# Mutations in an antibody Fv designed against a Streptomyces monooxygenase

The target is antibiotic biosynthesis monooxygenase from Streptomyces.

Target sequence: MTGDHRVLTLMWEARAPEGRGPDLLEWTRTRATELPDGPSAPLRTELFQAPQDRVLCLTWWRPEDGPDLPELPEPPPELITRAVHRWRFESVEVLAGT

Starting Fv, numbered sequentially along each chain: VH: EVQLVESGGGLVQPGGSLRLSCAASEFNISTSYVSWVRQAPGKGLEWVSVIAQKDFALYADSVKGRFTISRDNSKNTLYLQMNSLRAEDTGVYYCARWQERGFRYWGQGTLVTVSS VL: DIQMTQSPSSLSASVGDRVTITCQASQDIESYLNWYQQKPGKAPKLLIFDASTLETGVPSRFSASGSGTDFTFTISSLQPEDIATYYCHQDDEWPWTFGQGTRLEIK

Here is the predicted structure of the unmutated complex.
């Protein structure tokens, strides 16, 4: 199999104003529950938080789901300090943990 | 190639109104951060406004309540409605696209002159 | 609002000189700092983004470094076509703001 059949990963990263990280996380969680379910659902959705009020959402998709993949929207302006950073990755390899 | 073309600049009296347009090609303005950035004669750059997905919009304090950013997705065109114009609004108005890194794409600018 | 202060406001240098421009942010902006070149009568052009990353097609004589509040932009060997005004710009926090600009001339 070549890279043409790899799982796609969408990255969505945002930063909230100081002290608003929990509010941004909750907003992001709600938007993530609005992604398609059933056969159109992402393979996986995972939410992360980090210092300095950052939130990351990753979604994994089957190759045949693209190219019009559902994306999380922009948060309300009061919940972010800058533009949302978005990127697409191809899953190259999954390495087993110890 | 990504292109941005501004139009609608001109001479207007204080208190007047003007609407700028920015026609975009080779990208979809409905899914992008697109800003108006202005420059007074002989002066530096000033960010004015930004629009993004789902009616996300922000304004510099100097224009809040007077300027409205909007778009027409069917024409892939951004607008800036400028009301209650003042002499200090005089300058070249650029349309600029932010794409994960600074303003990578700029239009040529359109001149707005506010004077009696 | 984050204030961006450039130094110097203007300078003259000879072809072949090393030119350095600095930019200071009023608060920590990590690496969310960009540099633009603007030639007379033209729109700004992005040269460097993310504090130190050269935009595609930009000559290697241009470079930049810094993080946090202190940033430096360098032209290693000044060329005649580098006559322009240079701006730093932070995109870390709304409202996005520019430095006041540095006008560069050739002696």
């Amino acid at each position: 199999m070549t890279g043409d059949h790899r799982v796609l990963t969408l990255m969505w990263e945002a930063r909230a104003p100081e002290g608003r990280g929990p509010d941004l996380l909750e907003w992001t969680r709600t938007r993530a529950t609005e992604l398609p379910d059933g056969p159109s659902a992402p393979l996986r959705t995972e939410l992360f938080q980090a210092p300095q009020d950052r939130v990351l959402c990753l979604t994994w998709w089957r190759p045949e789901d693209g190219p019009d993949l559902p994306e999380l929207p922009e948060p309300p302006p009061e919940l972010i300090t800058r533009a949302v950073h978005r990127w697409r990755f191809e899953s190259v390899e999954v390495l087993a943990g110890t | 190639e990504v292109q941005l073309v501004e139009s609608g600049g001109g001479l207007v009296q204080p208190g007047g109104s003007l609407r700028l347009s920015c026609a975009a090609s080779e990208f979809n303005i409905s899914t992008s951060y697109v800003s108006w950035v202005r420059q007074a004669p002989g002066k530096g750059l000033e960010w004015v406004s930004v629009i993004a997905q789902k009616d996300f919009a922000l304004y510099a304090d100097s224009v809040k309540g007077r300027f409205t950013i909007s778009r027409d997705n069917s024409k892939n065109t951004l607008y800036l409605q400028m009301n209650s114009l003042r002499a200090e609004d005089t300058g070249v108005y650029y349309c600029a696209r932010w794409q994960e890194r600074g303003f990578r794409y700029w239009g040529q600018g359109t001149l707005v002159t506010v004077s009696s | 609002d984050i204030q961006m202060t450039q130094s110097p406001s203007s300078l003259s240098a000879s072809v072949g000189d090393r030119v350095t421009i600095t930019c200071q942010a009023s608060q920590d902006i990590e690496s969310y700092l960009n540099w633009y070149q603007q030639k007379p009568g033209k729109a700004p052009k992005l040269l460097i983004f993310d504090a130190s990353t050269l935009e595609t097609g930009v000559p290697s004589r241009f470079s930049a470094s810094g993080s946090g509040t202190d940033f430096t932009f360098t032209i290693s060997s000044l060329q005649p076509e580098d006559i322009a005004t240079y701006y730093c710009h932070q995109d870390d926090e709304w409202p996005w703001t520019f430095g006041q600009g540095t006008r560069l001339e050739i002696k």

None of these antibodies has been made or assayed, and all structures and binding effects are computed predictions.

Round 1. Light D91Y is evaluated for its effect on binding, and the prediction is strongly unfavorable. Light Asp91, in CDR-L3, only grazes target Arg82, and with tyrosine there the complex cannot be modelled reliably. So slight a contact does not explain the loss, though the ring may crowd the loop or the negative charge may matter near the arginine. The starting design remains the running best.

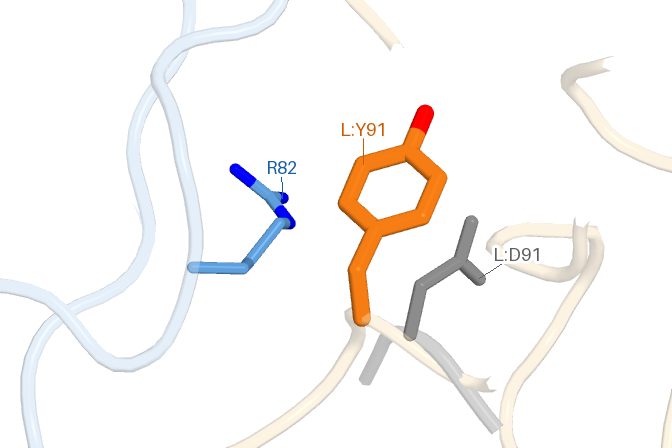
Light D91Y beside target Arg82, with the old side chain in gray, the new one in orange and target residues in blue. Dashes in these pictures mark polar contacts in a single prediction; a bond that most other predictions lack is treated as absent in the text.

Round 2. Heavy Q53R with light E93Y seems to help predicted binding. In CDR-H2, heavy Gln53 only brushes the target, whereas the longer, positive arginine forms a salt bridge with target Glu71 and lies against Glu74 and Arg86, despite sharing the latter's charge. In CDR-L3, light Tyr93 keeps the glutamate's contact with target Thr81 and also reaches Arg15. Light Trp94 loses a hydrogen bond to the target Thr81 backbone. Either mutation could supply the gain, and both enter the running best.

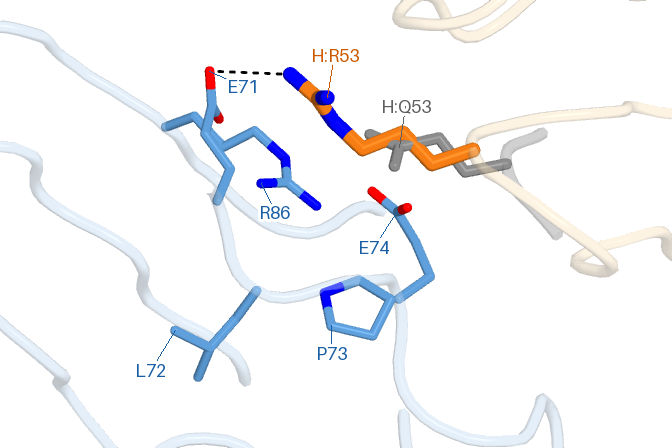
Heavy Q53R with target Glu71, Leu72, Pro73, Glu74 and Arg86.

Round 3. If heavy R53H, heavy R101L and light Y93S are introduced, binding is predicted to weaken sharply. Heavy His53 touches only target Glu74, giving up the Glu71 salt bridge. Light Ser93 trades the ring's packing for a hydrogen bond to target Arg15, and heavy Leu101, in CDR-H3, settles against target His85. Light Trp94 regains its hydrogen bond, but heavy Ala52 leaves target Glu74 and light Trp96 leaves target Ala83. The losses apparently outweigh the gains, and the set is discarded.

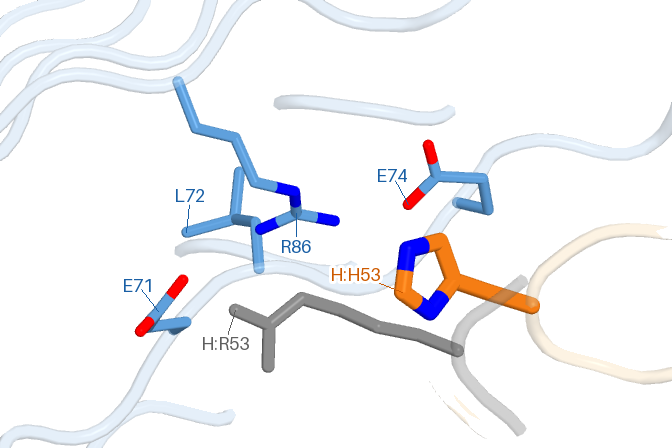
Heavy R53H with target Glu71, Leu72, Glu74 and Arg86.

Round 4. With heavy Y33F and heavy L58Y, predicted binding goes down steeply. Heavy Tyr33, in CDR-H1, rests against target Glu74 and Ala83 and hydrogen-bonds to Glu74 and the Val84 backbone. Heavy Leu58, in CDR-H2, contacts Pro77 in a target helix. The variant has no dependable binding orientation and is dropped. Removal of the Tyr33 hydroxyl is a plausible cause, but added bulk at position 58 could also contribute.

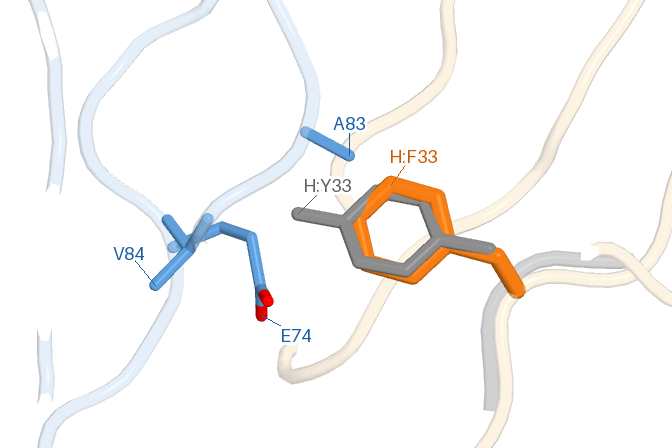
Heavy Y33F laid onto the earlier design's pose, with target Glu74, Ala83 and Val84.

Round 5. Heavy R53H, heavy E100F and light D92Y are evaluated together, and the predicted effect is strongly unfavorable. They remove the heavy Arg53 salt bridge to target Glu71, replace heavy Glu100 of CDR-H3 beside target Trp87, and remove the salt bridges from light Asp92 of CDR-L3 to target Arg15 and Arg82. No trustworthy complex emerges. Lost charge pairing may be responsible, but the effects cannot be separated, and none of the mutations is kept.

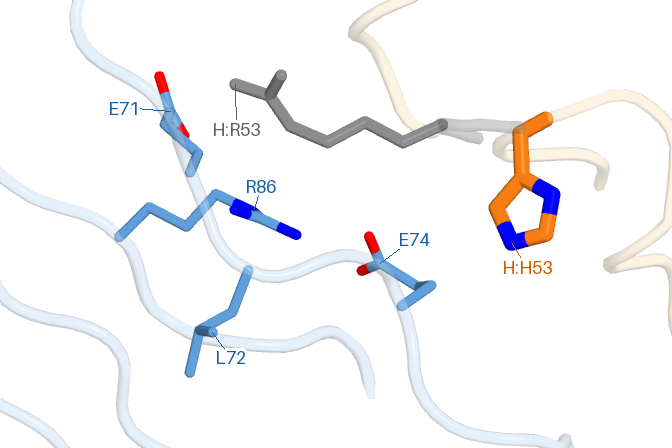
Heavy R53H near target Glu71, Leu72, Glu74 and Arg86.

Round 6. The combination of heavy R53M and heavy R101D seems to hurt predicted binding. Methionine is long and flexible but uncharged, and of the contacts made by heavy Arg53 it retains only target Glu74. Heavy Asp101 loses the arginine's faint contact with target His85, and heavy Glu100 comes away from target Trp87. Either mutation could account for the decline, and the running best is unchanged.

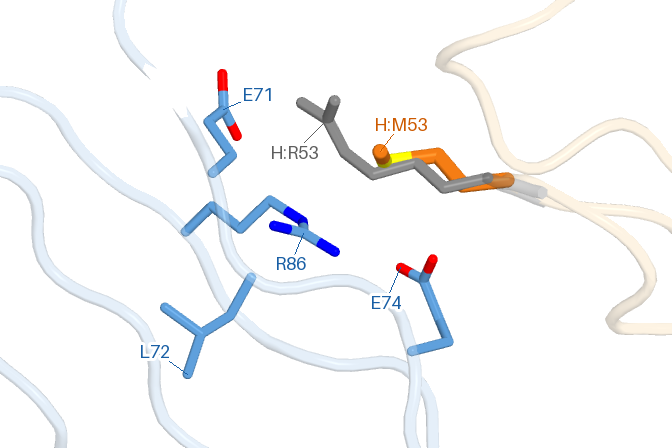
Heavy R53M with target Glu71, Leu72, Glu74 and Arg86.

Round 7. If heavy A57M and light Y93F are introduced, binding is expected to stay about the same. Heavy Met57, in CDR-H2, only skims target Pro77, as the alanine does. Light Phe93 lies against target Arg15 and Thr81 just as tyrosine does, which suggests that the ring provides these contacts and the hydroxyl is dispensable. Neither mutation is adopted.

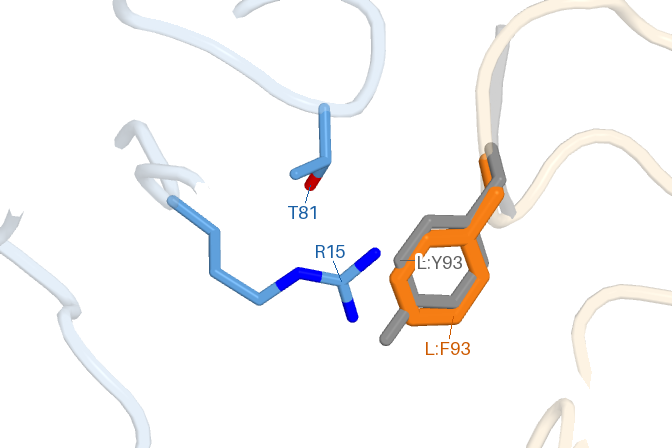
Light Y93F with target Arg15 and Thr81.

Round 8. With heavy Y33K, predicted binding falls sharply. Lysine might in principle pair with target Glu74, but the variant cannot be placed on the target with any certainty. A flexible, charged chain is probably a poor substitute for a ring that covers target Ala83 while holding a hydroxyl between Glu74 and the Val84 backbone. Heavy Tyr33 stays.

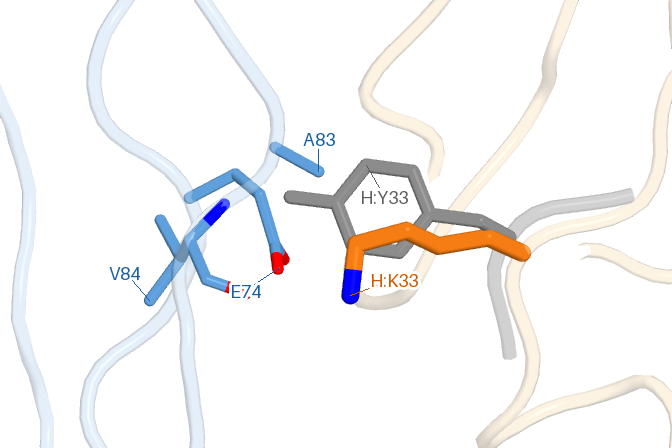
Heavy Y33K laid onto the earlier design's pose, with target Glu74, Ala83 and Val84.

Round 9. Heavy F56Y is evaluated, and the computed verdict on binding is strongly unfavorable. Heavy Phe56, in CDR-H2, nestles against target Glu74, Pro77 and Ile80. Tyrosine adds only a hydroxyl, yet no reliable complex is obtained. The largely nonpolar patch formed by the proline and isoleucine may offer neither room nor a partner for a polar group. Phenylalanine is retained.

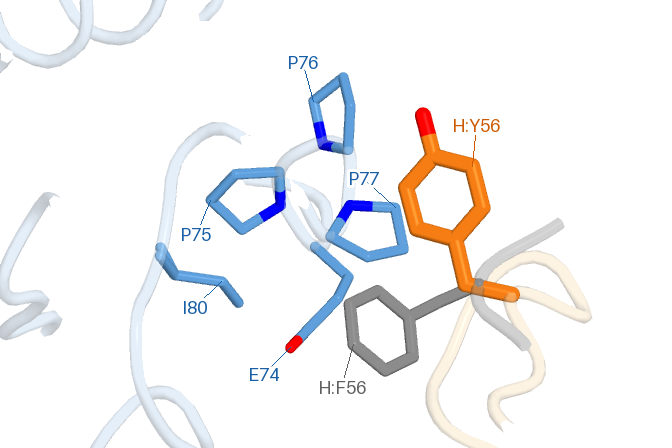
Heavy F56Y near target Glu74, Pro75, Pro76, Pro77 and Ile80.

Round 10. Light D92V with light Y93V seems to hurt predicted binding severely. Light Asp92 pairs with target Arg15 and Arg82 and hydrogen-bonds to Arg15 through its backbone, while light Tyr93 covers target Arg15 and Thr81. Short, nonpolar valines supply neither the charge nor the ring, which may explain why the binding orientation becomes uncertain. Their individual effects are unresolved, and both are discarded.

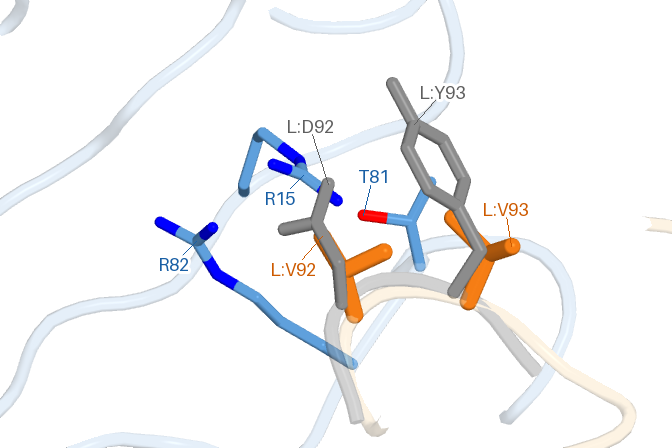
Light D92V and Y93V laid onto the earlier design's pose, with target Arg15, Thr81 and Arg82.

Round 11. If heavy Y33W is introduced, binding is predicted to become much weaker, and again the complex cannot be modelled dependably. Tryptophan is aromatic and can donate a hydrogen bond, but it is larger and holds its donor in a different place. It probably cannot reproduce the tyrosine's bonds to target Glu74 and the Val84 backbone, a shortcoming shared by phenylalanine and lysine. The running best keeps heavy Tyr33.

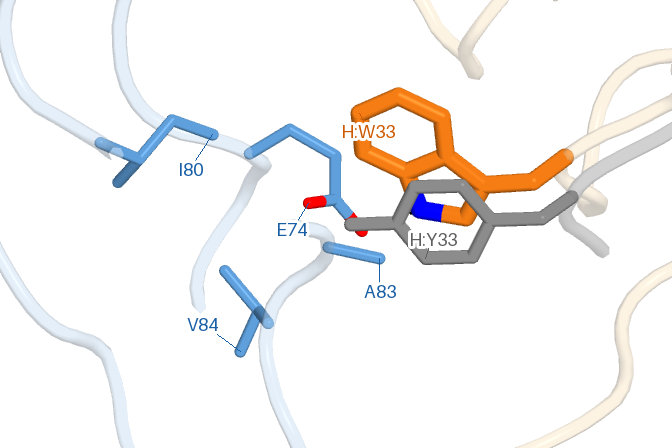
Heavy Y33W near target Glu74, Ile80, Ala83 and Val84.

Round 12. With heavy R53T, predicted binding goes down. Threonine makes no lasting contact with the target, so the salt bridge to target Glu71 and the packing against Glu74 and Arg86 all disappear. This single mutation shows that heavy Arg53 contributes in the model, probably through both reach and charge, consistent with the reduced contacts of histidine and methionine. Arginine stays.

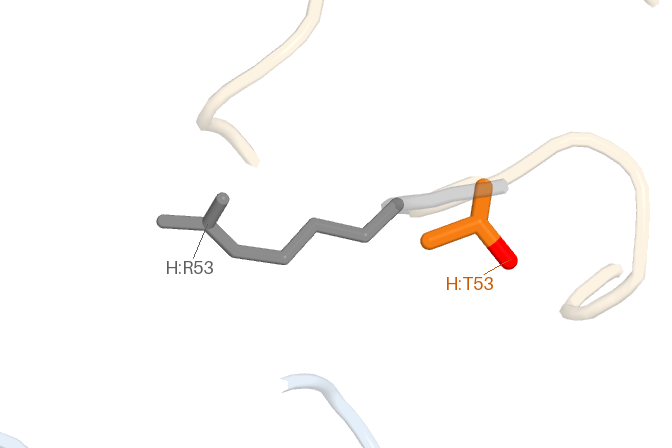
Heavy R53T, with the old binder laid onto the new pose and no target residue close enough to be drawn.

Round 13. Light D92W is evaluated, and its predicted effect on binding is strongly unfavorable. Tryptophan leans against target Arg15 but loses the aspartate's salt bridges to Arg15 and Arg82, along with the backbone hydrogen bond. Light Tyr32, in CDR-L1, also stops packing against target Arg82, and light Tyr93 leaves Arg15. The large ring appears to disturb its neighbors without compensating for the missing charge, and it is not kept.

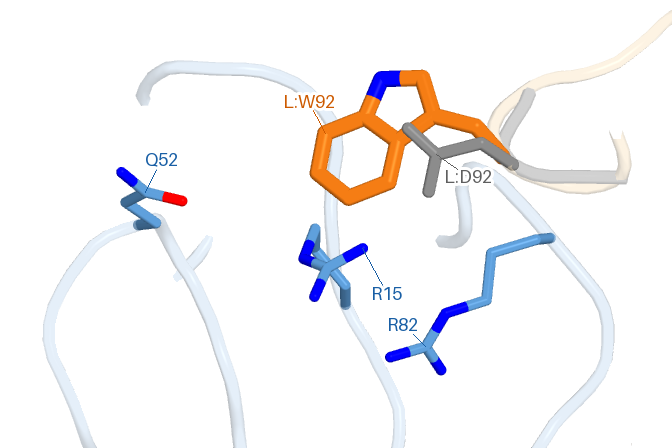
Light D92W with target Arg15, Gln52 and Arg82.

Round 14. The light D92Y change, now made alone, seems to hurt predicted binding greatly. Tyrosine preserves the backbone hydrogen bond to target Arg15 and lies against that residue, but the salt bridges are gone and light Tyr93 again loses its Arg15 contact. Every replacement tried at light position 92 removes the carboxylate, so the target's paired arginines most likely call for a negative charge. Light Asp92 remains.

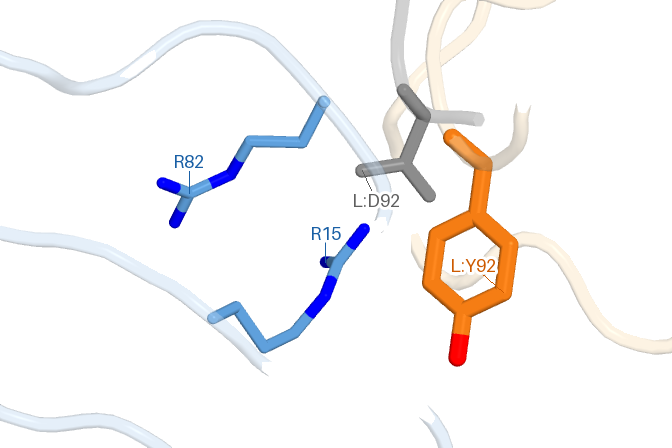
Light D92Y with target Arg15 and Arg82.

Round 15. If heavy T31K, heavy E100N and light Y32F are introduced, binding is predicted to improve. In CDR-H1, heavy Thr31 has no persistent target contact, whereas lysine forms a salt bridge with target Asp68. Heavy Asn100 keeps the glutamate's contact with target Trp87 and adds a hydrogen bond to the backbone of Arg86, in a target strand. Light Phe32 gives up the tyrosine's hydrogen bond to target Arg82 but lies against Arg82 and His85. Elsewhere, heavy Trp98 gains contact with target His85, and light Glu30 loses a salt bridge to target Arg54. The benefit cannot be assigned to one mutation, and all three join the running best.

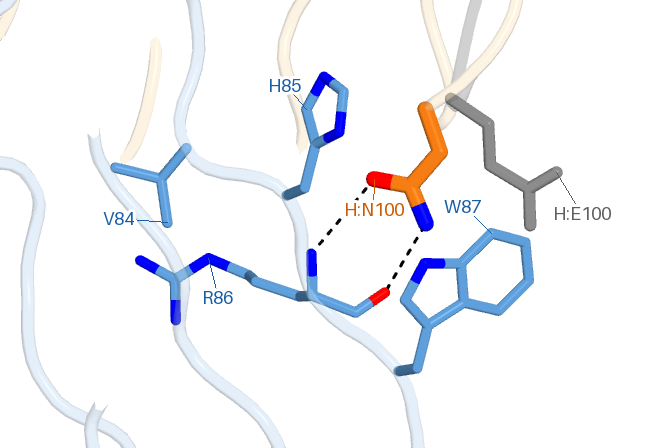
Heavy E100N with target Val84, His85, Arg86 and Trp87.

Round 16. With heavy F56D, predicted binding drops steeply, and no credible complex is found. Aspartate removes the ring that covers target Pro77 and Ile80 and would bring a negative charge close to target Glu74. Together with the tyrosine result, this suggests that the site favors a wholly nonpolar side chain. Heavy Phe56 is retained.

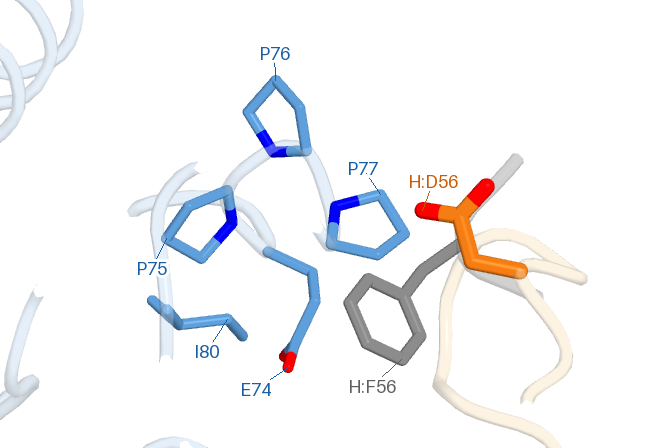
Heavy F56D near target Glu74, Pro75, Pro76, Pro77 and Ile80.

Round 17. Heavy K54H and heavy R101A are evaluated together, and the prediction is neutral. In CDR-H2, heavy His54 contacts target Pro73 as the lysine does. Heavy Ala101 loses the contact that arginine now makes with target Trp87, while heavy Asn100 gains one with target His85. Neither positive charge appears essential, although opposing effects could cancel. The running best is unchanged.

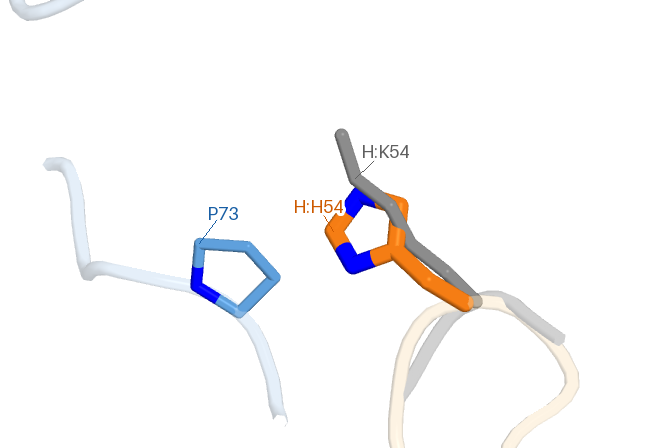
Heavy K54H with target Pro73.

Round 18. The heavy F103L change seems to help predicted binding. Neither phenylalanine nor leucine at this CDR-H3 position is in sustained contact with the target. Heavy Asn100 gains contact with target His85, while light Phe32 leaves His85 and light Trp96 leaves target Ala83. These shifts do not clearly explain the gain, which may come from an indirect adjustment of the loop. The mutation is kept.

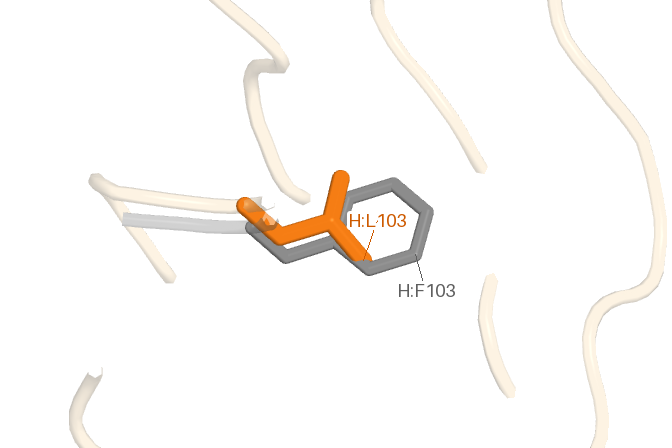
Heavy F103L, with no target residue close enough to be drawn.

The round 18 design is the best overall and is predicted to bind far better than the starting Fv, with a confidently modelled interface. It carries heavy T31K, Q53R, E100N and F103L, and light Y32F and E93Y.

Final Fv: VH: EVQLVESGGGLVQPGGSLRLSCAASEFNISKSYVSWVRQAPGKGLEWVSVIARKDFALYADSVKGRFTISRDNSKNTLYLQMNSLRAEDTGVYYCARWQNRGLRYWGQGTLVTVSS VL: DIQMTQSPSSLSASVGDRVTITCQASQDIESFLNWYQQKPGKAPKLLIFDASTLETGVPSRFSASGSGTDFTFTISSLQPEDIATYYCHQDDYWPWTFGQGTRLEIK

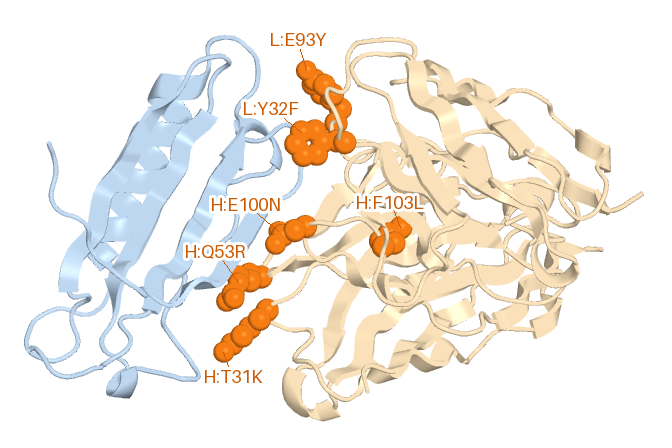
The final complex, with the target in pale blue, the binder in pale orange and side chains that differ from the start as orange spheres.

The predictions favor a binder that matches the target's charges on both sides of the interface. Target Arg15 and Arg82 call for a carboxylate at light position 92, with light Glu30 also pairing with Arg15. Target Glu71 favors the long, positive side chain of heavy Arg53. Heavy Lys31 makes a similar pairing with target Asp68, though it is never tested alone.

Between these sites, the models favor particular aromatic residues. Heavy Tyr33 hydrogen-bonds to target Glu74 and the Val84 backbone, and heavy Phe56 covers Pro77 and Ile80. At light position 93, tyrosine or phenylalanine serves against target Arg15 and Thr81. Heavy Trp98 and light Trp94 together line the target from Thr81 to His85, but neither is varied. A small amide at heavy position 100 suits the target Arg86 backbone in the model, and leucine is preferred to phenylalanine at heavy position 103.

The predictions argue against replacing heavy Tyr33, adding polarity at heavy position 56, shortening or neutralizing heavy Arg53, and exchanging light Asp91 or Asp92 for a bulky aromatic residue.